# Reading a minibinder's interface with BtrW

A phenylalanine on one helix of the target meets side chains from two different helices of the binder. The target is the serine/threonine-protein kinase BtrW from Syntrophorhabdus, and its partner is a helical minibinder of 84 residues. All structures and binding effects here are computed, and none is measured.

Target sequence: MKIISTTVLPAKLEHLPTFIEAVTAAATHGGVDQKRLFNIELAMEEVLTNIMHYAYEGAEGDIRVVCRSDSQQWFTIEIIDNGKAFDMTAVPTPDLTGTLSERKIGGLGIHFVKTLTDNVLYRREGNRNILEMKISLVFSAVQ

Starting binder: MSYRERKARRRRALARVALYAMYDSAKELVKEHPEVREALDQLAAMVDEVERRFGDGELDDEMAERIFRFYLKYKRLLRALEAR

A model of the two together, with the target as the first chain:
């Protein structure tokens, strides 16, 4: 996997557009088709806003985003912070036939990420949260 | 059913859930945040369209994509309200 881009900025909402622009540019360069660039934008919005709200709890801290591609099968986005441990992938999947309480906007974010990407994995390494999203580069005529 | 077909069906089901969640959210927020009115009107129109075209049935991919695009817009609106 070749590194396509690395972006490091403070975990503040004012930097959200810069992160998303960098990732979507890297995705285009790494071979992700135009139809799926919106999926990346939405997934990044959910992940980054979660980190920006919860990881540092008012303290200063950075987010590092590393994009990689093998130009054949996988484009990957690795999102790293040094905030408090939080695994957003462990949030329960809602029942899609849903009650009123399951219709709340705040509970849907990780499910968009899981649905819009081909894989998402969380790990904690020392004081680092690491979230990895993978997008397949294999094109399908069925889209 | 293939992996891709199962994923597409889940995406379409998630889009329906998201649409009604946004609609319920906007109905509550417009009471104290008049700037939500335009979003509420657009959501109401999308709910009406979904009910006319699909009833209780599965959405198509185009409708699901329209809903997801609105979801991003709506989440950005909510974030702007929280910053005030």
């Amino acid at each position: 996997m070749k590194i396509i881009s690395t972006t490091v900025l403070p975990a503040k909402l004012e930097h959200l557009p810069t992160f998303i622009e960098a990732v979507t540019a890297a995705a285009t360069h790494g071979g992700v088709d135009q139809k799926r660039l919106f999926n990346i934008e939405l997934a990044m919005e959910e992940v980054l806003t979660n980190i920006m709200h919860y990881a540092y709890e008012g303290a200063e801290g950075d987010i590092r985003v590393v994009c990689r591609s093998d130009s054949q099968q996988w484009f990957t986005i690795e999102i790293i912070d040094n905030g408090k441990a939080f695994d957003m992938t462990a949030v329960p999947t809602p029942d899609l036939t849903g009650t009123l309480s399951e219709r709340k906007i705040g509970g849907l974010g990780i499910h968009f990420v899981k649905t819009l990407t081909d894989n998402v994995l969380y790990r904690r390494e020392g004081n680092r949260n690491i979230l990895e999203m993978k997008i397949s580069l294999v094109f399908s005529a069925v889209q | 059913m293939s992996y891709r077909e199962r994923k597409a069906r889940r995406r379409r089901a998630l889009a329906r859930v998201a649409l009604y969640a946004m609609y319920d959210s906007a109905k509550e927020l417009v009471k104290e945040h008049p700037e939500v009115r335009e979003a509420l009107d657009q959501l109401a129109a999308m709910v009406d369209e979904v009910e006319r075209r699909f009833g209780d049935g599965e959405l198509d991919d185009e409708m699901a994509e329209r809903i997801f695009r609105f979801y991003l817009k709506y989440k950005r609106l909510l974030r702007a309200l929280e910053a005030r």

That phenylalanine is target F112, touched by L14 and A18 of binder helix 1 and by F68 and Y71 of binder helix 3. Each trial makes one change to the working design, the best so far, and is judged against it.

## The two contact helices

Binder L72, in helix 3, lies against target F38, E41, L42 and E45. After L72D, does the binder attach better than before?

Result: No, it is predicted to attach far less well, and L72 stays. The variant cannot be placed on the target with confidence. Aspartate probably gives up nonpolar contact while bringing negative charge toward the glutamates.

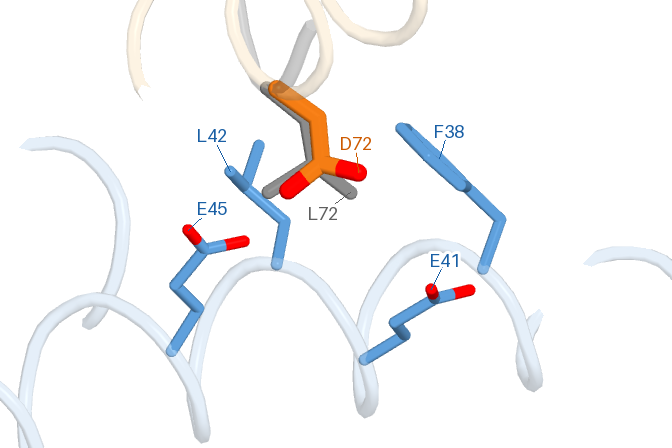
L72D beside target F38, E41, L42 and E45, with the old side chain gray, the new one orange and target residues blue. Here and below, any dashes link polar atoms that lie close in one sampled model; the discussion ignores those that don't recur across predictions.

In helix 1, binder A21 touches target R103 and I105. What happens to binding with A21T?

Result: Predicted binding stays level, so we keep alanine. Threonine touches target I105 and L108 but leaves R103, apparently an even trade.

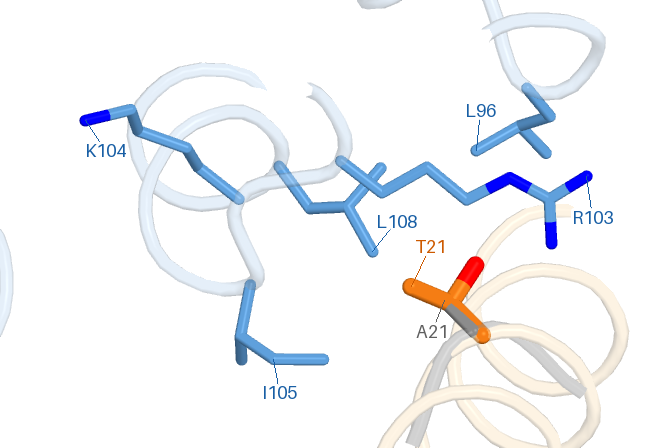
A21T near target R103, I105 and L108.

Binder R11, also in helix 1, rests on target T115. Can we make R11M without losing binding?

Result: Yes, binding is expected to hold steady, though the change is not kept. Methionine touches target T115 and L116, suggesting that a long, flexible chain serves here even without a charge.

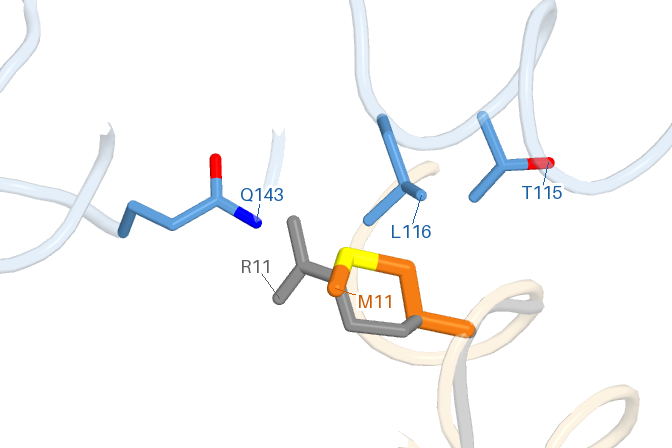
R11M near target T115 and L116.

Binder Y71, in helix 3, contacts target L42, I105 and F112 and hydrogen bonds to E46. Gain, loss or no change from Y71H?

Result: A predicted loss, and tyrosine stays. Histidine retains target I105 and F112 but loses L42 and E46. The smaller ring probably cannot span the site.

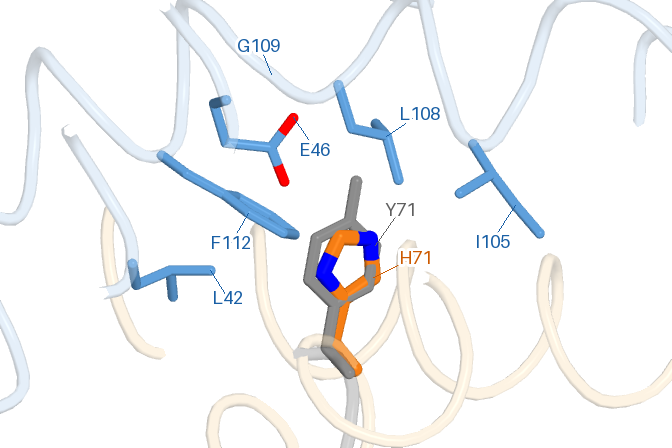
Y71H among target L42, E46, I105 and F112.

One turn along, binder K75 forms a salt bridge with target E46. Does K75R leave binding unchanged?

Result: Yes, computed binding is about the same, and lysine stays. Arginine keeps the bridge and reaches target I105, while binder Y71 loses its hydrogen bond to E46. Either positive side chain seems adequate.

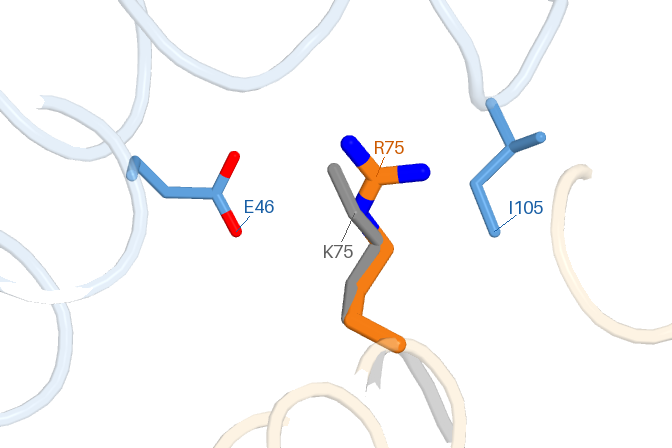
K75R beside target E46 and I105.

Binder R69, in helix 3, leans on target F38. Does R69K strengthen the binder's hold?

Result: No, predicted binding stays roughly where it was, and R69 remains. Lysine also touches target F38, probably because both residues offer the ring a hydrocarbon stem.

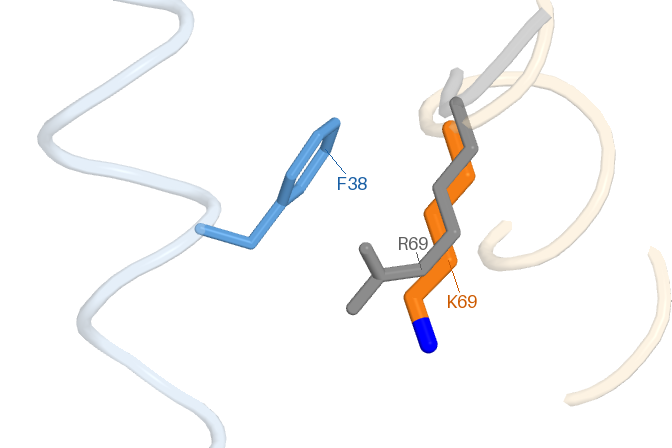
R69K beside target F38.

## Helix 1 and the surface around target T115

Binder K7 hydrogen bonds to the target backbone at K114 and T117 and rests against T115. Does the binder attach better after K7I?

Result: No, it is predicted to attach less well, so lysine stays. Isoleucine only grazes target T115. Its side chain cannot donate hydrogen bonds to backbone carbonyls, which likely explains the drop.

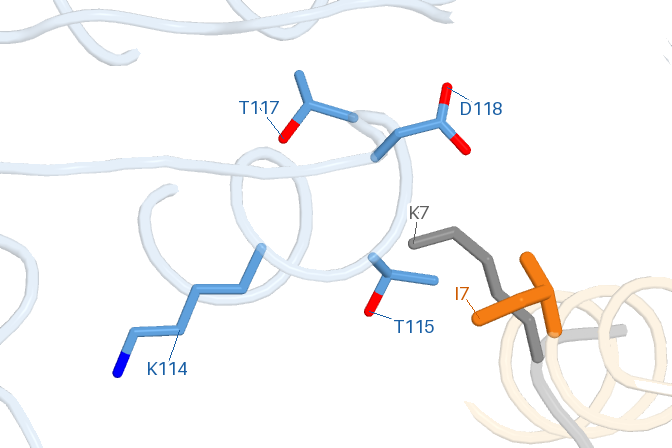
K7I near target K114, T115 and T117.

Binder R10 makes only glancing contact with target L96 and T115. What happens when the binder carries R10A?

Result: Predicted binding improves, and R10A enters the working design. Alanine just brushes target T115. Binder R11 gains contact with target L116, while binder K7 stops resting against T115 but hydrogen bonds to its backbone. Removing a bulky, little-used side chain may let the helix settle better.

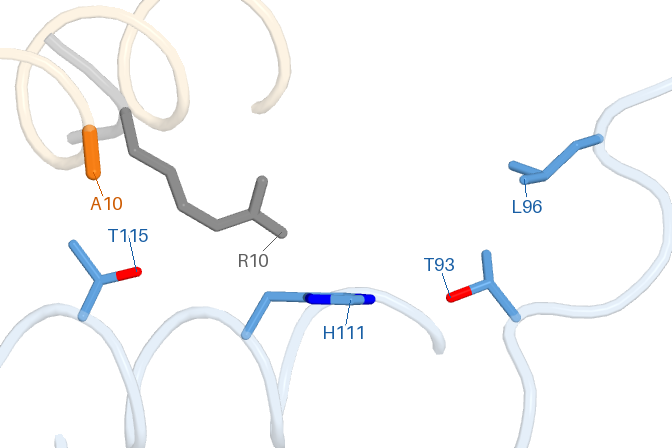
R10A near target L96, H111 and T115.

Binder A18 touches target F112. Can we order A18I without worrying about binding?

Result: Yes, modelled binding holds steady, and we stay with alanine. Isoleucine adds target L108, but other contacts shift, including the loss of binder Y71's contact with target L42. Gains and losses may cancel.

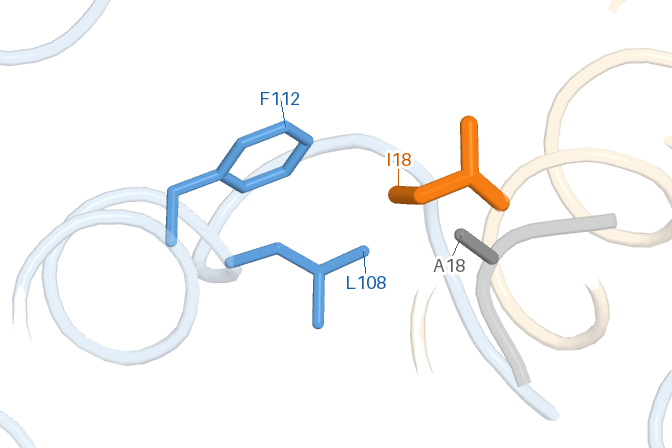
A18I beside target L108 and F112.

Near the start of helix 1, binder Y3 hydrogen bonds to target D118 and lies against F139. Gain, loss or no change from Y3R?

Result: No real change is predicted, and Y3 stays. Arginine merely skims target D118 and N119, so the tyrosine's contacts appear to contribute little.

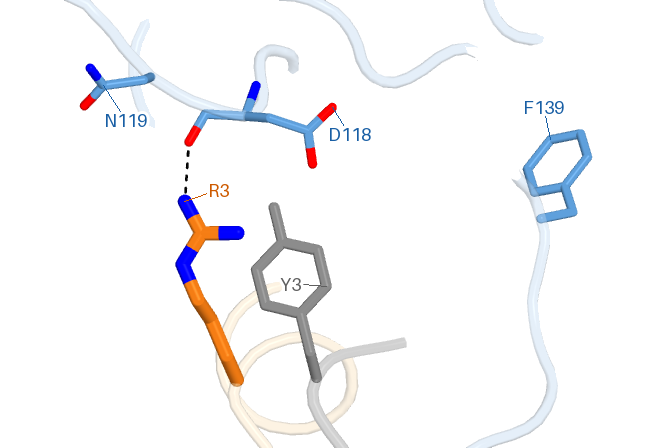
Y3R near target D118, N119 and F139.

## The aromatic center and its polar flanks

Back in helix 3, binder Y71 spans target L42, E46, I105 and F112. Does Y71Q leave binding unchanged?

Result: No, predicted binding falls sharply, and tyrosine stays. Glutamine keeps only target F112. Together with histidine's milder loss, this suggests that a large aromatic ring suits the position.

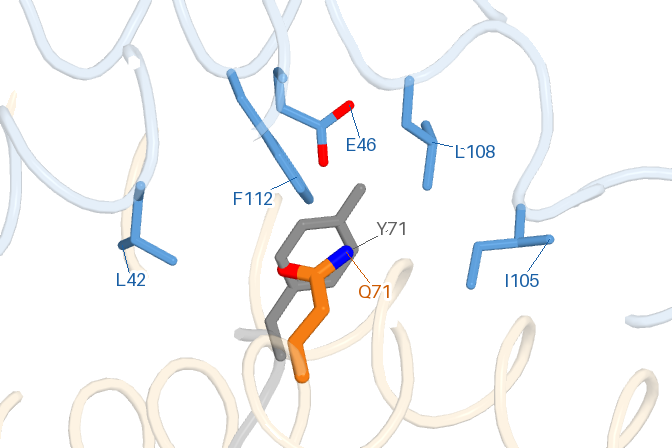
Y71Q among target L42, E46, I105 and F112.

With R10A in place, binder R11 touches target T115 and L116. Does R11M strengthen the hold in this setting?

Result: No, computed binding stays about where it was, and arginine remains. Methionine touches only target T115, yet again seems an adequate substitute for arginine's stem.

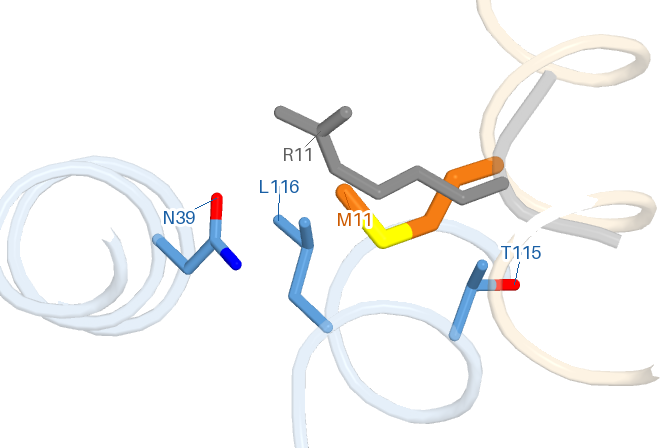
R11M near target N39, T115 and L116.

Binder Y3 still meets target D118 and F139. Does the binder attach better after Y3N?

Result: No, it is expected to attach about as before, and the change is set aside. Asparagine makes no lasting target contact, further evidence that this position carries little of the interface.

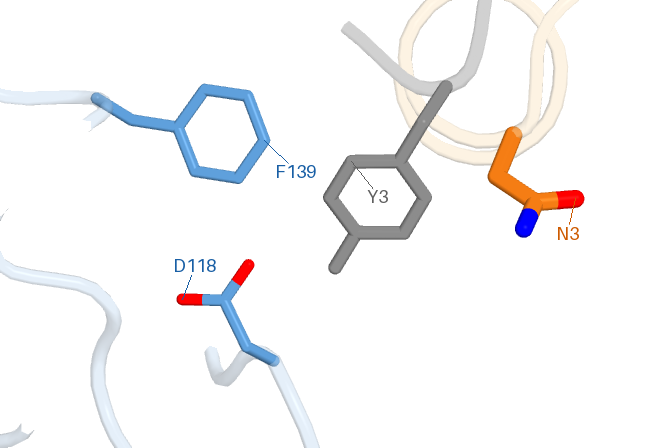
Y3N near target D118 and F139.

Binder K7 now hydrogen bonds to the backbone of target K114, T115 and T117. What happens to binding with K7E?

Result: Predicted binding deteriorates, so lysine stays. Glutamate loses those bonds and puts negative charge near target D118. Repulsion may contribute, but what it shares with isoleucine is the lack of a side-chain hydrogen bond donor.

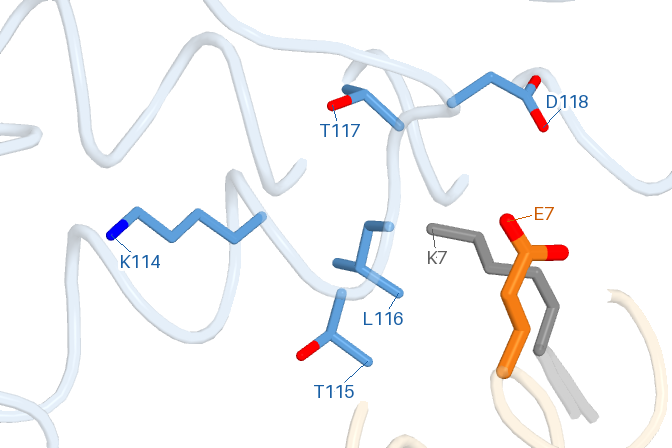
K7E near target K114, T115, T117 and D118.

Late in helix 3, binder R79 touches target L13 and T49 and forms a salt bridge with E45. Can we make R79M without losing binding?

Result: Yes, binding is predicted to improve, and R79M joins the working design. Methionine gives up the bridge and lies against target L13, T49 and H53, a patch that may prefer a nonpolar chain. Farther off, binder R11 leaves target T115 and hydrogen bonds to N39, which could also contribute.

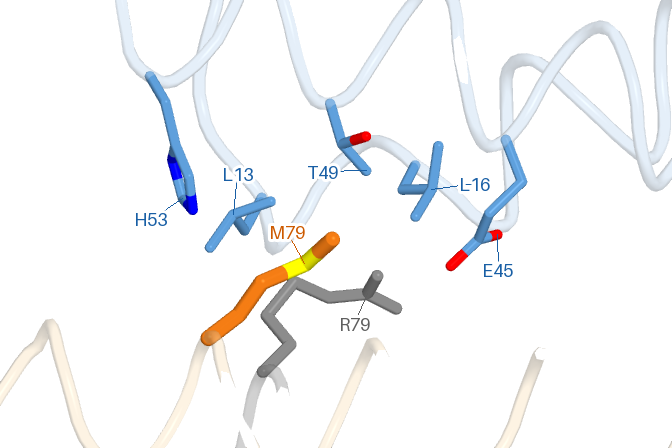
R79M near target L13, E45, T49 and H53.

Binder H33 sits in a loop with no consistent target contact. Gain, loss or no change from H33Y?

Result: Essentially no predicted change, so histidine stays. Tyrosine reaches target L100, while binder M79 loses target H53. The new contact may be too peripheral to matter.

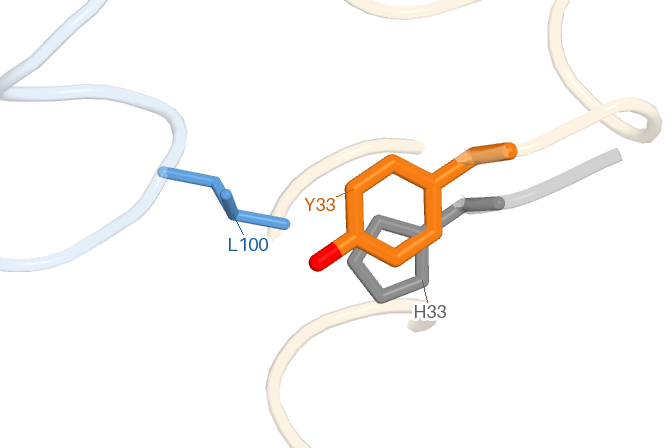
H33Y beside target L100.

## The surface from target F38 to L116

Binder R11 now hydrogen bonds to target N39 and lies against N39 and L116. Does R11L leave binding unchanged?

Result: No, computed binding drops steeply, and arginine stays. Leucine touches target T115 and L116 but loses N39, and binder F68 and L72 both lose target F38. Methionine was tolerated before the N39 bond appeared, so the cost may come from losing that bond, from leucine's branched shape, or both.

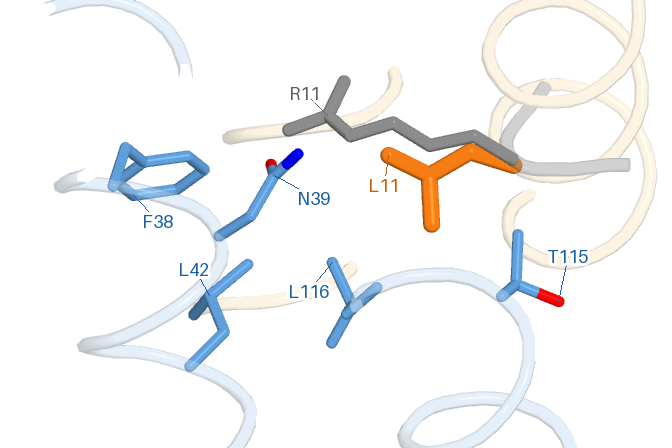
R11L near target F38, N39, T115 and L116.

Next door, binder A10 lightly brushes target T115. Does A10Q strengthen the hold?

Result: No, predicted binding weakens, and alanine stays. Glutamine also just skims target T115. Binder M79 loses target H53, but that happened harmlessly with H33Y, so the contacts do not explain the drop. Alanine's small size and preference for helices may be why it outranks both glutamine and arginine.

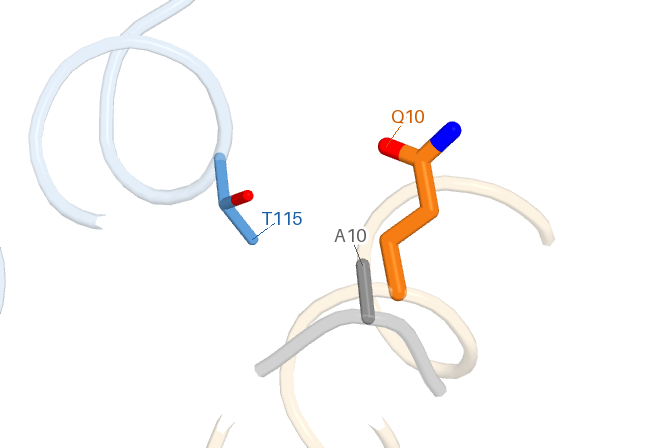
A10Q beside target T115.

Binder F68, in helix 3, sits against target F38, L42 and F112. Does the binder attach better after F68L?

Result: Yes, it is predicted to attach better, and F68L is carried forward. Leucine keeps the same partners, while binder Y71 regains target L42 and binder Y20 reaches target L100, though some other contacts lapse. A smaller hydrophobic side chain may let the helices seat more comfortably.

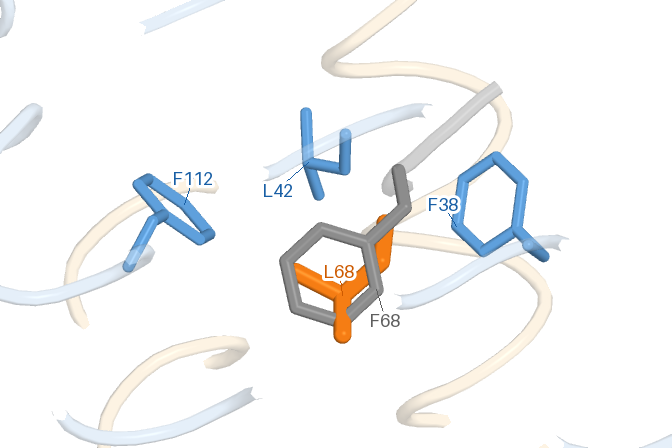
F68L among target F38, L42 and F112.

## The whole interface

The best design of the series carries R10A, F68L and R79M. Its predicted binding is far better than that of the start, and its interface is modelled with confidence.

Final binder: MSYRERKARARRALARVALYAMYDSAKELVKEHPEVREALDQLAAMVDEVERRFGDGELDDEMAERILRFYLKYKRLLMALEAR

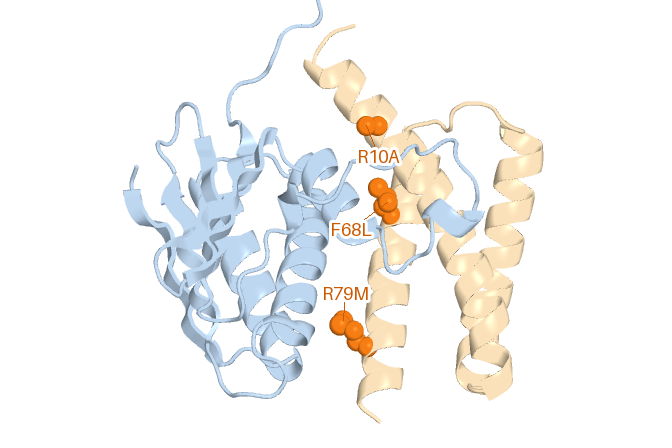
The final complex, with the target pale blue, the binder pale orange and the side chains that differ from the start as orange spheres.

So what does BtrW want from a binder? On helix 3, the predictions favor leucines at 68 and 72 against target F38 and L42, and tyrosine at 71 reaching across target L42, E46, I105 and F112. They prefer methionine to arginine at 79, where target T49 is the contact that persists in the final model. Binder K75 and R76 pair with the target's acidic E41, E45 and E46, and arginine serves about as well at 75.

On helix 1, the predictions favor lysine at 7 to bond with the target backbone, alanine at 10, and a long, flexible side chain at 11, where arginine can reach target N39. Binder positions 3, 18, 21, 33 and 69 tolerate the substitutions tried, with no predicted gain. The predictions argue against acidic residues at 7 or 72, isoleucine at 7, long polar chains at 10, leucine at 11, and smaller polar replacements for the tyrosine at 71.